# Antibody substitutions against a HicB-like antitoxin

The target was a bacterial HicB-like antitoxin domain-containing protein.

Target sequence: MREVIIYHGEDSYWIAECPSLPGCISQGKTKEEAIQNAKEAISCYIHALEEDHLSVPSERFDAMVVAV

Starting antibody Fv, numbered sequentially along each chain: VH: QVQLQQPGAELVKPGASVKLSCKASGYTFTSHIIHWVKQRPGRGLEWIGRIYAPEDTTAYNEKFKSKATLQVDKPSSTAYMQLSSLTSEDSAVYYCARLGYPPLATEEYWGQGTTLTVSS VL: QAVVTQESALTTSPGETVTLTCRSSTGEITYYQYANWVQEKPDHLFTGLIGGTTNRMPGVPARFSGSLIGDKAALTITGGQTEDEAIYFCALDDFMGWVFGGGTKLTVL

This is the structural model for those sequences.
Amino acid sequence: MREVIIYHGEDSYWIAECPSLPGCISQGKTKEEAIQNAKEAISCYIHALEEDHLSVPSERFDAMVVAV
Amino acid sequence: QVQLQQPGAELVKPGASVKLSCKASGYTFTSHIIHWVKQRPGRGLEWIGRIYAPEDTTAYNEKFKSKATLQVDKPSSTAYMQLSSLTSEDSAVYYCARLGYPPLATEEYWGQGTTLTVSS
Amino acid sequence: QAVVTQESALTTSPGETVTLTCRSSTGEITYYQYANWVQEKPDHLFTGLIGGTTNRMPGVPARFSGSLIGDKAALTITGGQTEDEAIYFCALDDFMGWVFGGGTKLTVL
């Protein structure tokens, strides 16, 4: 299970980022599409690392939203 | 040894449909995405779509949405692309590929391609 | 849908550095788009070189590097070799789909 941050991108697209997997970014025309694409990207990211016998970054559940 | 095996050629008549196969071996088929790509001389490469084998979810290039249908058969580790209502514009080489996941520089694997000829 | 534009042909010499570019019709390549570089040699032999704009794939020689230069993605071959003569495709992945460029024919003389 991985945390995903969802926010508006440019041109009415939604961005989904997985903070615990560096560079694992997806998007979609809707929030739901962005989430589904992120789910697929996270799964493929992890399996690719495992197939290459590389360490998979652990999830820390420490994402926060703060006002600055 | 990741391999994606495709038939070398298909000859079909205009108006027919064809189902192109892509047999995967050497990796866990049910953990990855298979992409399909069209190549015509002088037209470069065109991305047709992808299928996420674990859930059978698909995404298509809008240009091909009414032309192509992607499927997988998990027990045989085989991806399929059906092309409908064939015309001469569908004559091309078609590849299946396990493309890289952008944040990772994982190895890409391409089939050798199937040459589809649509001839009256 | 975006159009991806590449040089149609470039010529270099062994030992020279050459840079291939990749531009999107939508403008700047953003952080949620990745450029990928694929080499095609005779008999439809495709080899992935660069994923995620900058990440060299396993087994790819160190002379190949990916970067952003201005609003374009770039593939740089530092010290090109005769076997680098090939067609090089750029593909932009925005996580909804891939868009390929027309390919650059690199000649090494």

All structures and outcomes here were computed from models of the interface, and none was measured.

## Trial 1: heavy Y52F + light Y34N

Predicted binding under heavy Y52F + light Y34N was preserved. In CDR-H2, F52 still lay against target E40 and C44, but touched S43 without tyrosine's hydrogen bond. In CDR-L1, N34 gave up Y34's bond to the target G23 backbone. Neither hydroxyl seemed essential, and the starting design remained the running best.

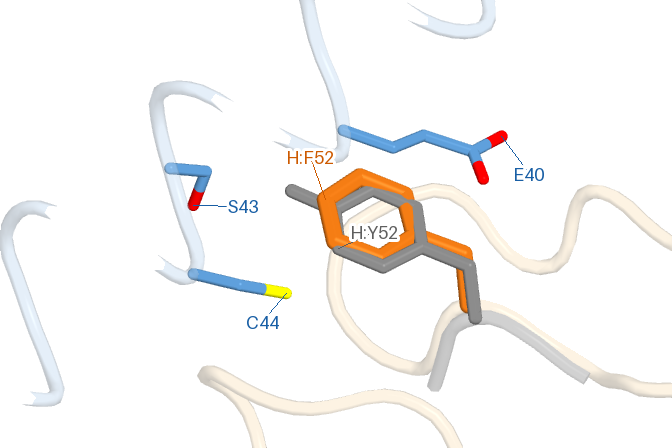
Heavy Y52F beside target E40, S43 and C44, with the old side chain gray, the new one orange and target residues blue. Throughout, dashed lines are the polar contacts of just the one model drawn; the text counts only contacts that most of the models share.

## Trial 2: heavy E107R

The modelled interface after heavy E107R was plausibly more stable, and this became the running best. Neither side chain at this CDR-H3 position held a steady target contact, so contacts did not explain the gain. A positive charge may have suited the nearby acidic residues, such as target D52.

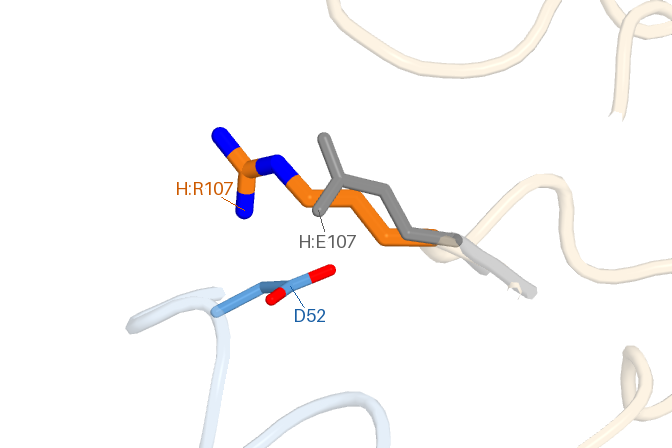
Heavy E107R with target D52.

## Trial 3: heavy L104V + light D94P

With heavy L104V + light D94P, engagement was predicted to be impaired. In CDR-H3, V104 kept leucine's hydrophobic partners, target Y45 and L49. In CDR-L3, P94 lost D94's backbone hydrogen bond to target Q27, while light Y31 let go of Y7 and I25, and light Y32 of I15. The losses clustered on the light chain, making proline the likelier cause.

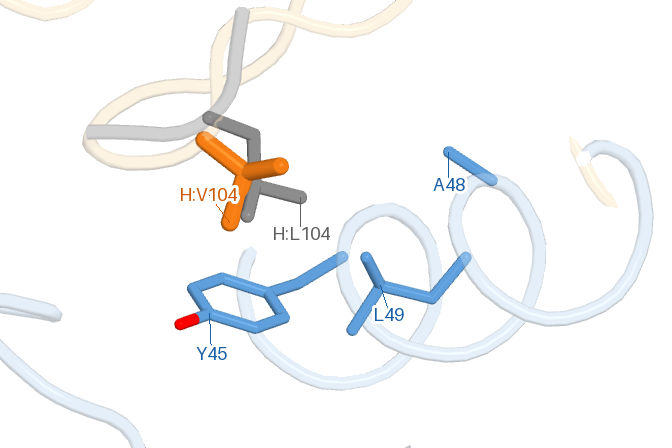
Heavy L104V near target Y45, A48 and L49.

## Trial 4: heavy R50I + light F95A

For heavy R50I + light F95A, predicted binding deteriorated sharply relative to the running best. R50 in CDR-H2 had hydrogen-bonded to target N37, and F95 in CDR-L3 had rested on S26 and A41. Isoleucine could not make that bond, and alanine offered far less surface. The variant could not be placed reliably, leaving the cause open.

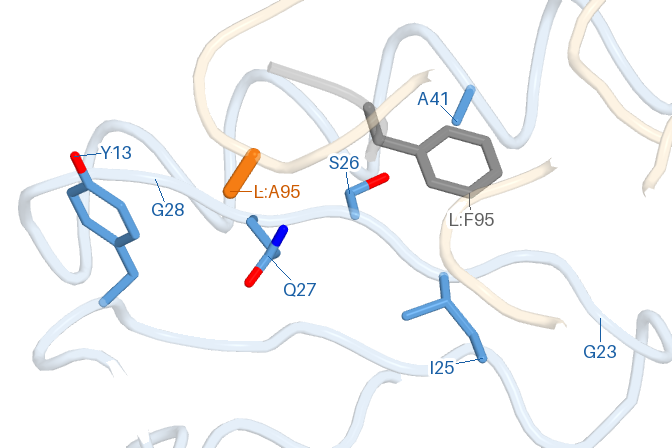
Light F95A laid onto the earlier design's pose, near target I25, S26, Q27 and A41.

## Trial 5: heavy R50D + light Y31W

Variant heavy R50D + light Y31W behaved as a compromised binder in the model, with no dependable placement. Aspartate shortened the side chain that had reached target N37 and reversed its charge. In CDR-L1, tryptophan replaced a tyrosine that had bonded to target Y7 and leaned on I25. Either the charge reversal or the larger ring could have been responsible.

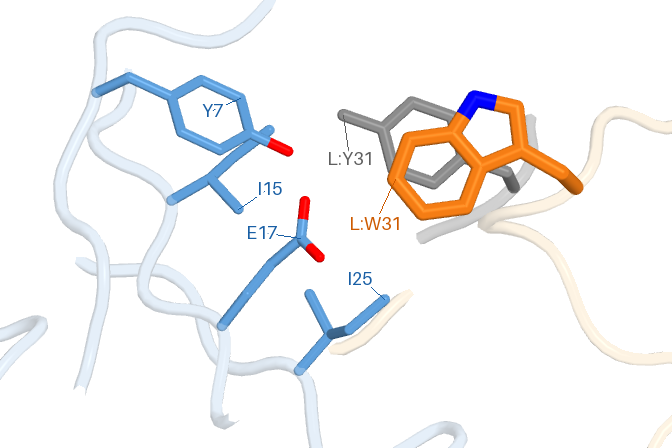
Light Y31W with target Y7, I15, E17 and I25.

## Trial 6: heavy R50T + heavy L104Y

In silico, heavy R50T + heavy L104Y lowered affinity, and the binding mode was again uncertain. Threonine was probably too short to reach target N37, while tyrosine brought a bulky, partly polar group to leucine's site against Y45 and L49. Every R50 replacement had left the complex poorly defined, suggesting that arginine mattered, although each came with another substitution.

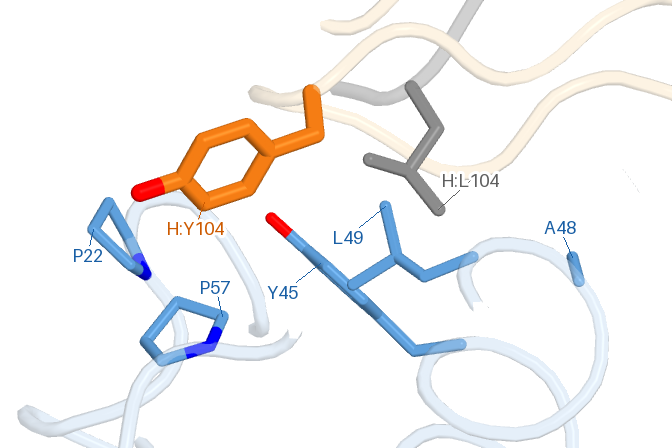
Heavy L104Y among target P22, Y45, A48, L49 and P57.

## Trial 7: heavy Y27F + heavy S31D

Computed binding under heavy Y27F + heavy S31D was about the same, so neither was kept. Both sat in CDR-H1. Position 27 only grazed target E51 with either ring. D31 kept serine's contact with target H47 and added a backbone hydrogen bond to it, but heavy H32 lost its bond and packing with E51. Gain and loss may have cancelled.

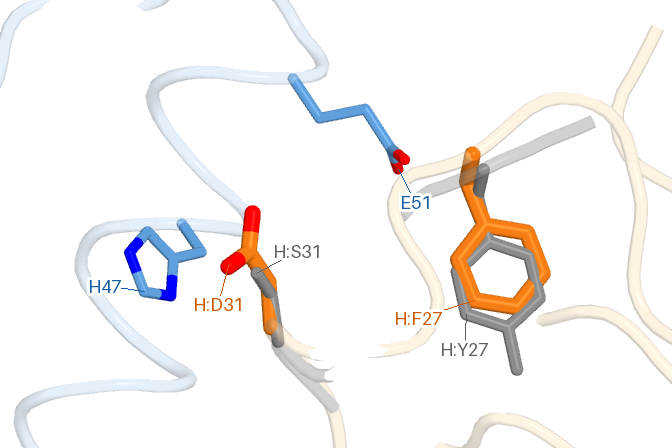
Heavy S31D and Y27F beside target H47 and E51.

## Trial 8: heavy Y52D + heavy Y101F

The predicted interface after heavy Y52D + heavy Y101F was much less stable, with no trustworthy pose. Y52 had covered target E40 and C44 and bonded to S43, while Y101 in CDR-H3 had met C44 and A48. Phenylalanine removed only a hydroxyl, whereas aspartate removed a ring and put negative charge near E40. Since Y52F had been tolerated, that more drastic change was the stronger suspect.

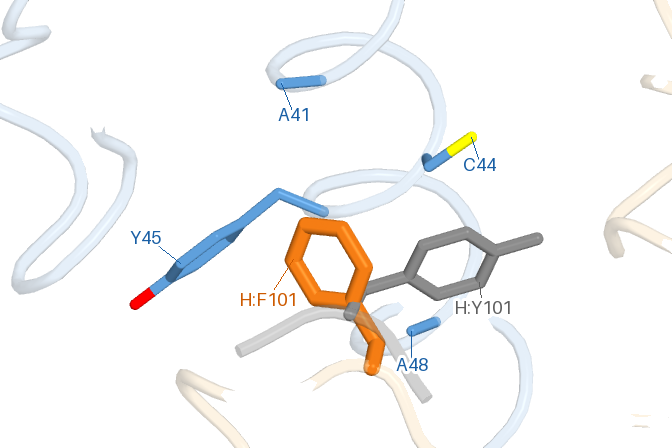
Heavy Y101F near target A41, C44, Y45 and A48.

## Trial 9: heavy I33Y + light F95V

With heavy I33Y + light F95V, engagement was expected to be preserved. In CDR-H1, Y33 kept isoleucine's contact with target C44 and added packing and a hydrogen bond with E40. V95 left S26 and A41 for Y13, Q27 and G28, while light M96 lost the latter two. This looked like a reshuffling of contacts, and the running best stayed unchanged.

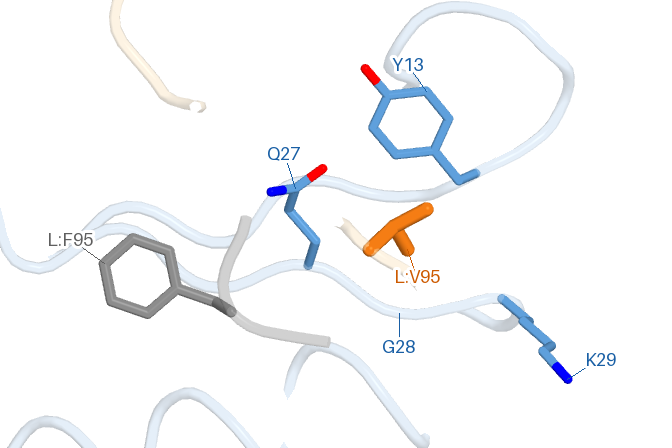
Light F95V with target Y13, Q27, G28 and K29, the old binder laid onto the new pose.

## Trial 10: heavy T57S + heavy P103F

For heavy T57S + heavy P103F, modelled binding deteriorated. In CDR-H2, S57 retained threonine's hydrogen bond to target E40. In CDR-H3, F103 kept proline's contacts with G23 and Y45 and added C24, but heavy R50 lost its bond to N37. A large ring replacing a compact, rigid residue may have disturbed the fit, though neither substitution was tested alone.

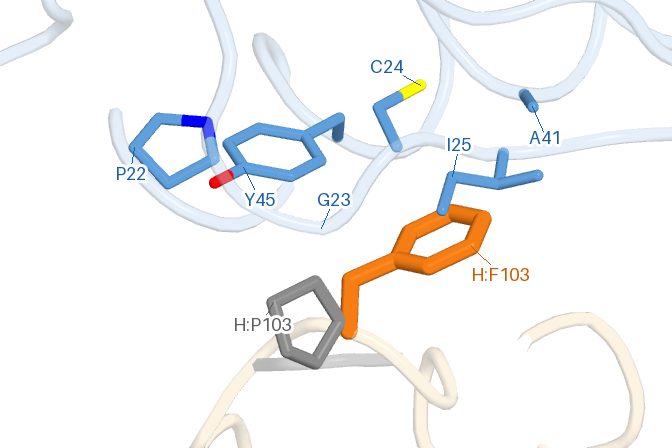
Heavy P103F near target G23, C24 and Y45.

## Trial 11: heavy S31Y + heavy E55L

Variant heavy S31Y + heavy E55L behaved as an improved binder in the prediction and became the running best. Y31 extended serine's contact with target H47 to E51. In CDR-H2, L55 traded glutamate's hydrogen bond to Q36 for packing against K39 and E40. Heavy R50 exchanged its N37 bond for a salt bridge with E40, heavy I33 reached E40 and heavy Y52 bonded to H47, although heavy P103 lost Y45.

Broader coverage of the target helix and one less negative charge near E40 could both have helped, so the credit belonged to the pair.

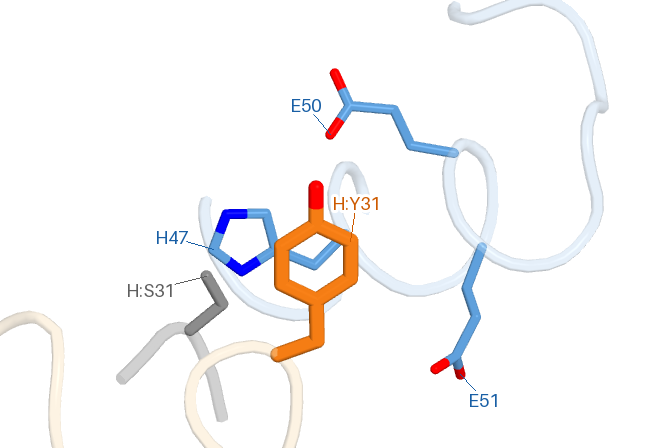
Heavy S31Y beside target H47, E50 and E51.

## Trial 12: light D94P

In silico, light D94P alone lowered affinity. The backbone bond to target Q27 disappeared, and light Y31 and Y32 again lost I25 and I15. Heavy I33 also left E40, while heavy R50 regained N37 and light M96 reached K29. Proline lacks a backbone NH and restricts loop geometry, which plausibly unsettled the light chain's fit against the target strands.

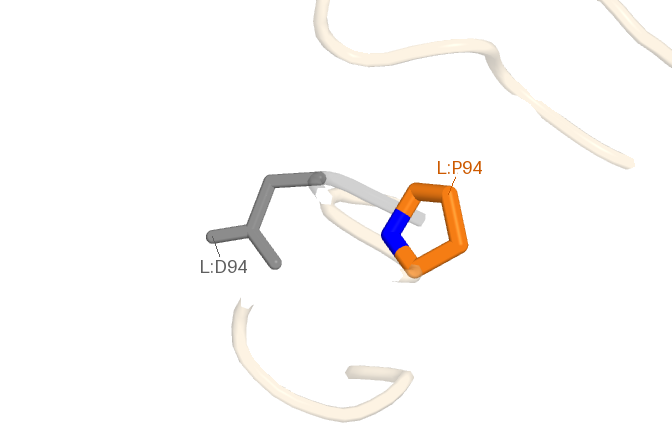
Light D94P, with the old binder laid onto the new pose and no target residue close enough to draw.

## Trial 13: heavy Y101F + light F95G

Predicted binding under heavy Y101F + light F95G was improved, and both entered the running best. F101 kept tyrosine's contacts with target C44 and Y45 and added A41, a largely nonpolar patch suited to a plain ring. G95 gave up packing on S26 and made a backbone hydrogen bond to N37. Heavy R50 recovered N37 and lay against E40, and heavy P103 recovered Y45.

Glycine may have let the loop settle closer, though the two contributions could not be separated. In hindsight, this pointed further toward Y52D in trial 8 and R50I in trial 4.

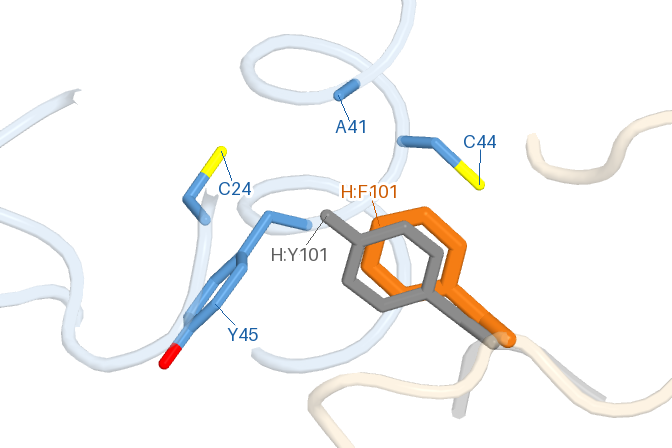
Heavy Y101F among target C24, A41, C44 and Y45.

## Trial 14: heavy L104V + light D94P

On this newer background, the computed interface after heavy L104V + light D94P was far less stable. V104 kept target Y45 but touched A48 in place of L49. P94 swapped the Q27 backbone bond for one to Y13, and light Y31 lost its bond to Y7, although light Y32 gained I25. Valine's shorter reach may have compounded the proline penalty.

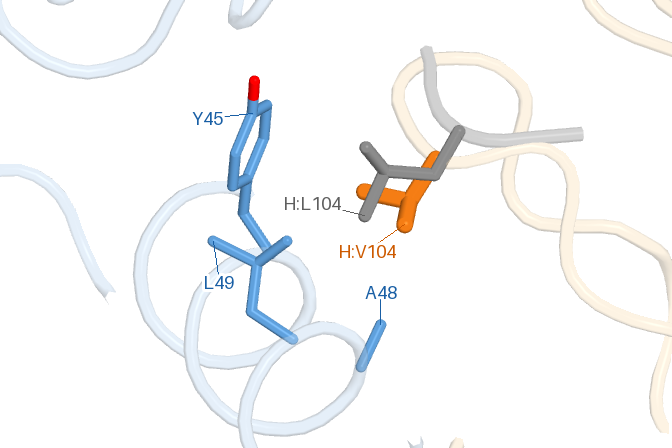
Heavy L104V with target Y45, A48 and L49.

## Trial 15: light Y34F + light D94P

With light Y34F + light D94P, engagement was predicted to be impaired. Lacking the hydroxyl, F34 lost the bond to the target G23 backbone and only brushed G23 and I25. P94 merely skimmed S26 and Q27, without D94's hydrogen bond. Proline had already hurt alone and Y34N had been tolerated, so the result said little against phenylalanine.

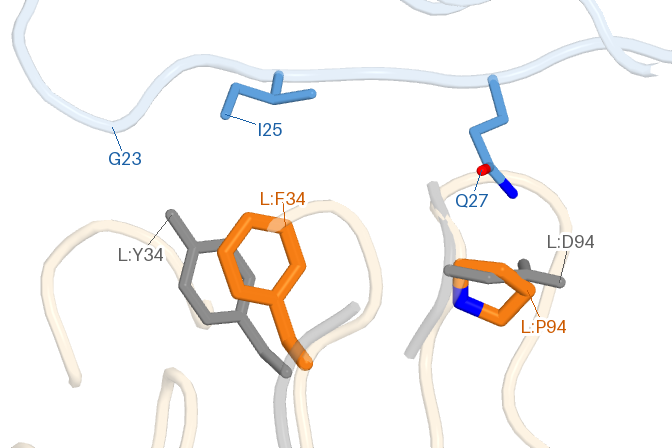
Light D94P and Y34F near target G23, I25 and Q27.

## Trial 16: light M96F

For light M96F, predicted binding deteriorated relative to the running best. In CDR-L3, F96 kept methionine's contacts with target Y13, Q27 and G28 and added K29, so the contacts alone did not explain the decline. Flexible methionine may have followed this surface better than a rigid ring.

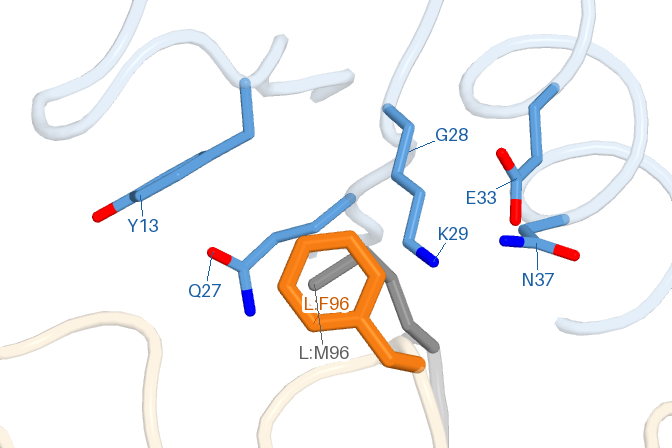
Light M96F beside target Y13, Q27, G28 and K29.

## Trial 17: heavy T57R + light M96S

Variant heavy T57R + light M96S behaved as a compromised binder in the model, and its pose shifted. T57 had touched target Q36 and bonded to E40. R57 lay against both, forming a salt bridge with E40 and a hydrogen bond to N37. S96, however, lost all of methionine's contacts.

Heavy H32 gained H47 and A48, and heavy R98 paired with E51, but heavy Y31 left E51, and heavy I33 and R50 lost packing on E40. The new polar contacts apparently did not make up for the lost packing.

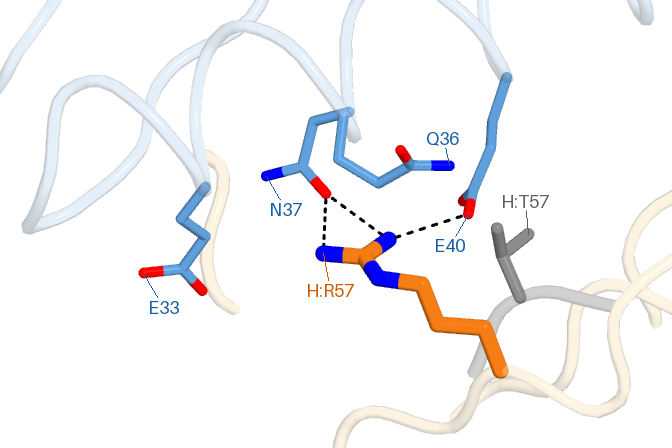
Heavy T57R near target E33, Q36, N37 and E40.

## The final design and what the target wants

The overall best came from trial 13 and carried heavy S31Y + E55L + Y101F + E107R with light F95G. Its interface was modelled with confidence, and it was predicted to bind far better than the starting design.

Final sequence: VH: QVQLQQPGAELVKPGASVKLSCKASGYTFTYHIIHWVKQRPGRGLEWIGRIYAPLDTTAYNEKFKSKATLQVDKPSSTAYMQLSSLTSEDSAVYYCARLGFPPLATREYWGQGTTLTVSS VL: QAVVTQESALTTSPGETVTLTCRSSTGEITYYQYANWVQEKPDHLFTGLIGGTTNRMPGVPARFSGSLIGDKAALTITGGQTEDEAIYFCALDDGMGWVFGGGTKLTVL

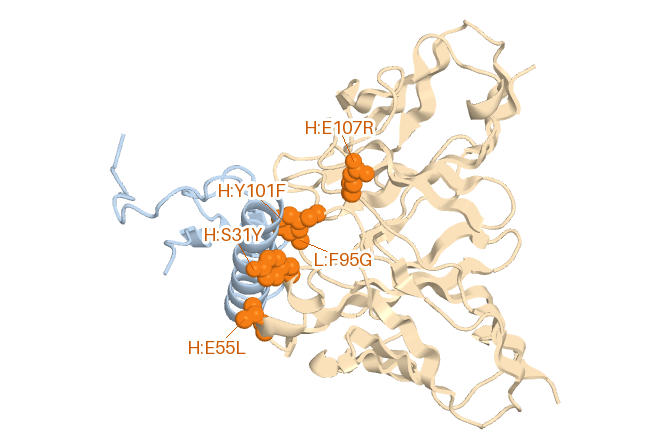
The final complex, with the target pale blue, the binder pale orange and side chains that differ from the start as orange spheres.

Along the target helix from Q36 to E51, the predictions favored close packing supported by polar contacts. That meant a long, positive side chain at heavy 50 for N37 and E40, an aromatic at heavy 52 over E40 to C44, and a small hydroxyl residue at heavy 57 for E40. Nonpolar heavy F101, P103 and L104 together covered A41, C44, Y45 and L49. Tyrosine at heavy 31 and leucine at heavy 55 were favored as a pair, and arginine at heavy 107 helped without steady contact.

On the target strands, the predictions favored keeping light Y31 and Y32 against Y7, I25, I15 and Q27, with flexible methionine at light 96 over Y13, Q27 and G28. Backbone hydrogen bonds from light D94 and G95 held Q27 and N37, the glycine having been favored alongside heavy F101.

The clearest things to avoid were proline at light 94 and phenylalanine at light 96, each unfavorable alone. Paired trials also argued against replacing heavy R50, putting aspartate at heavy 52, enlarging heavy 103, resizing heavy 104 or shrinking light 96 to serine.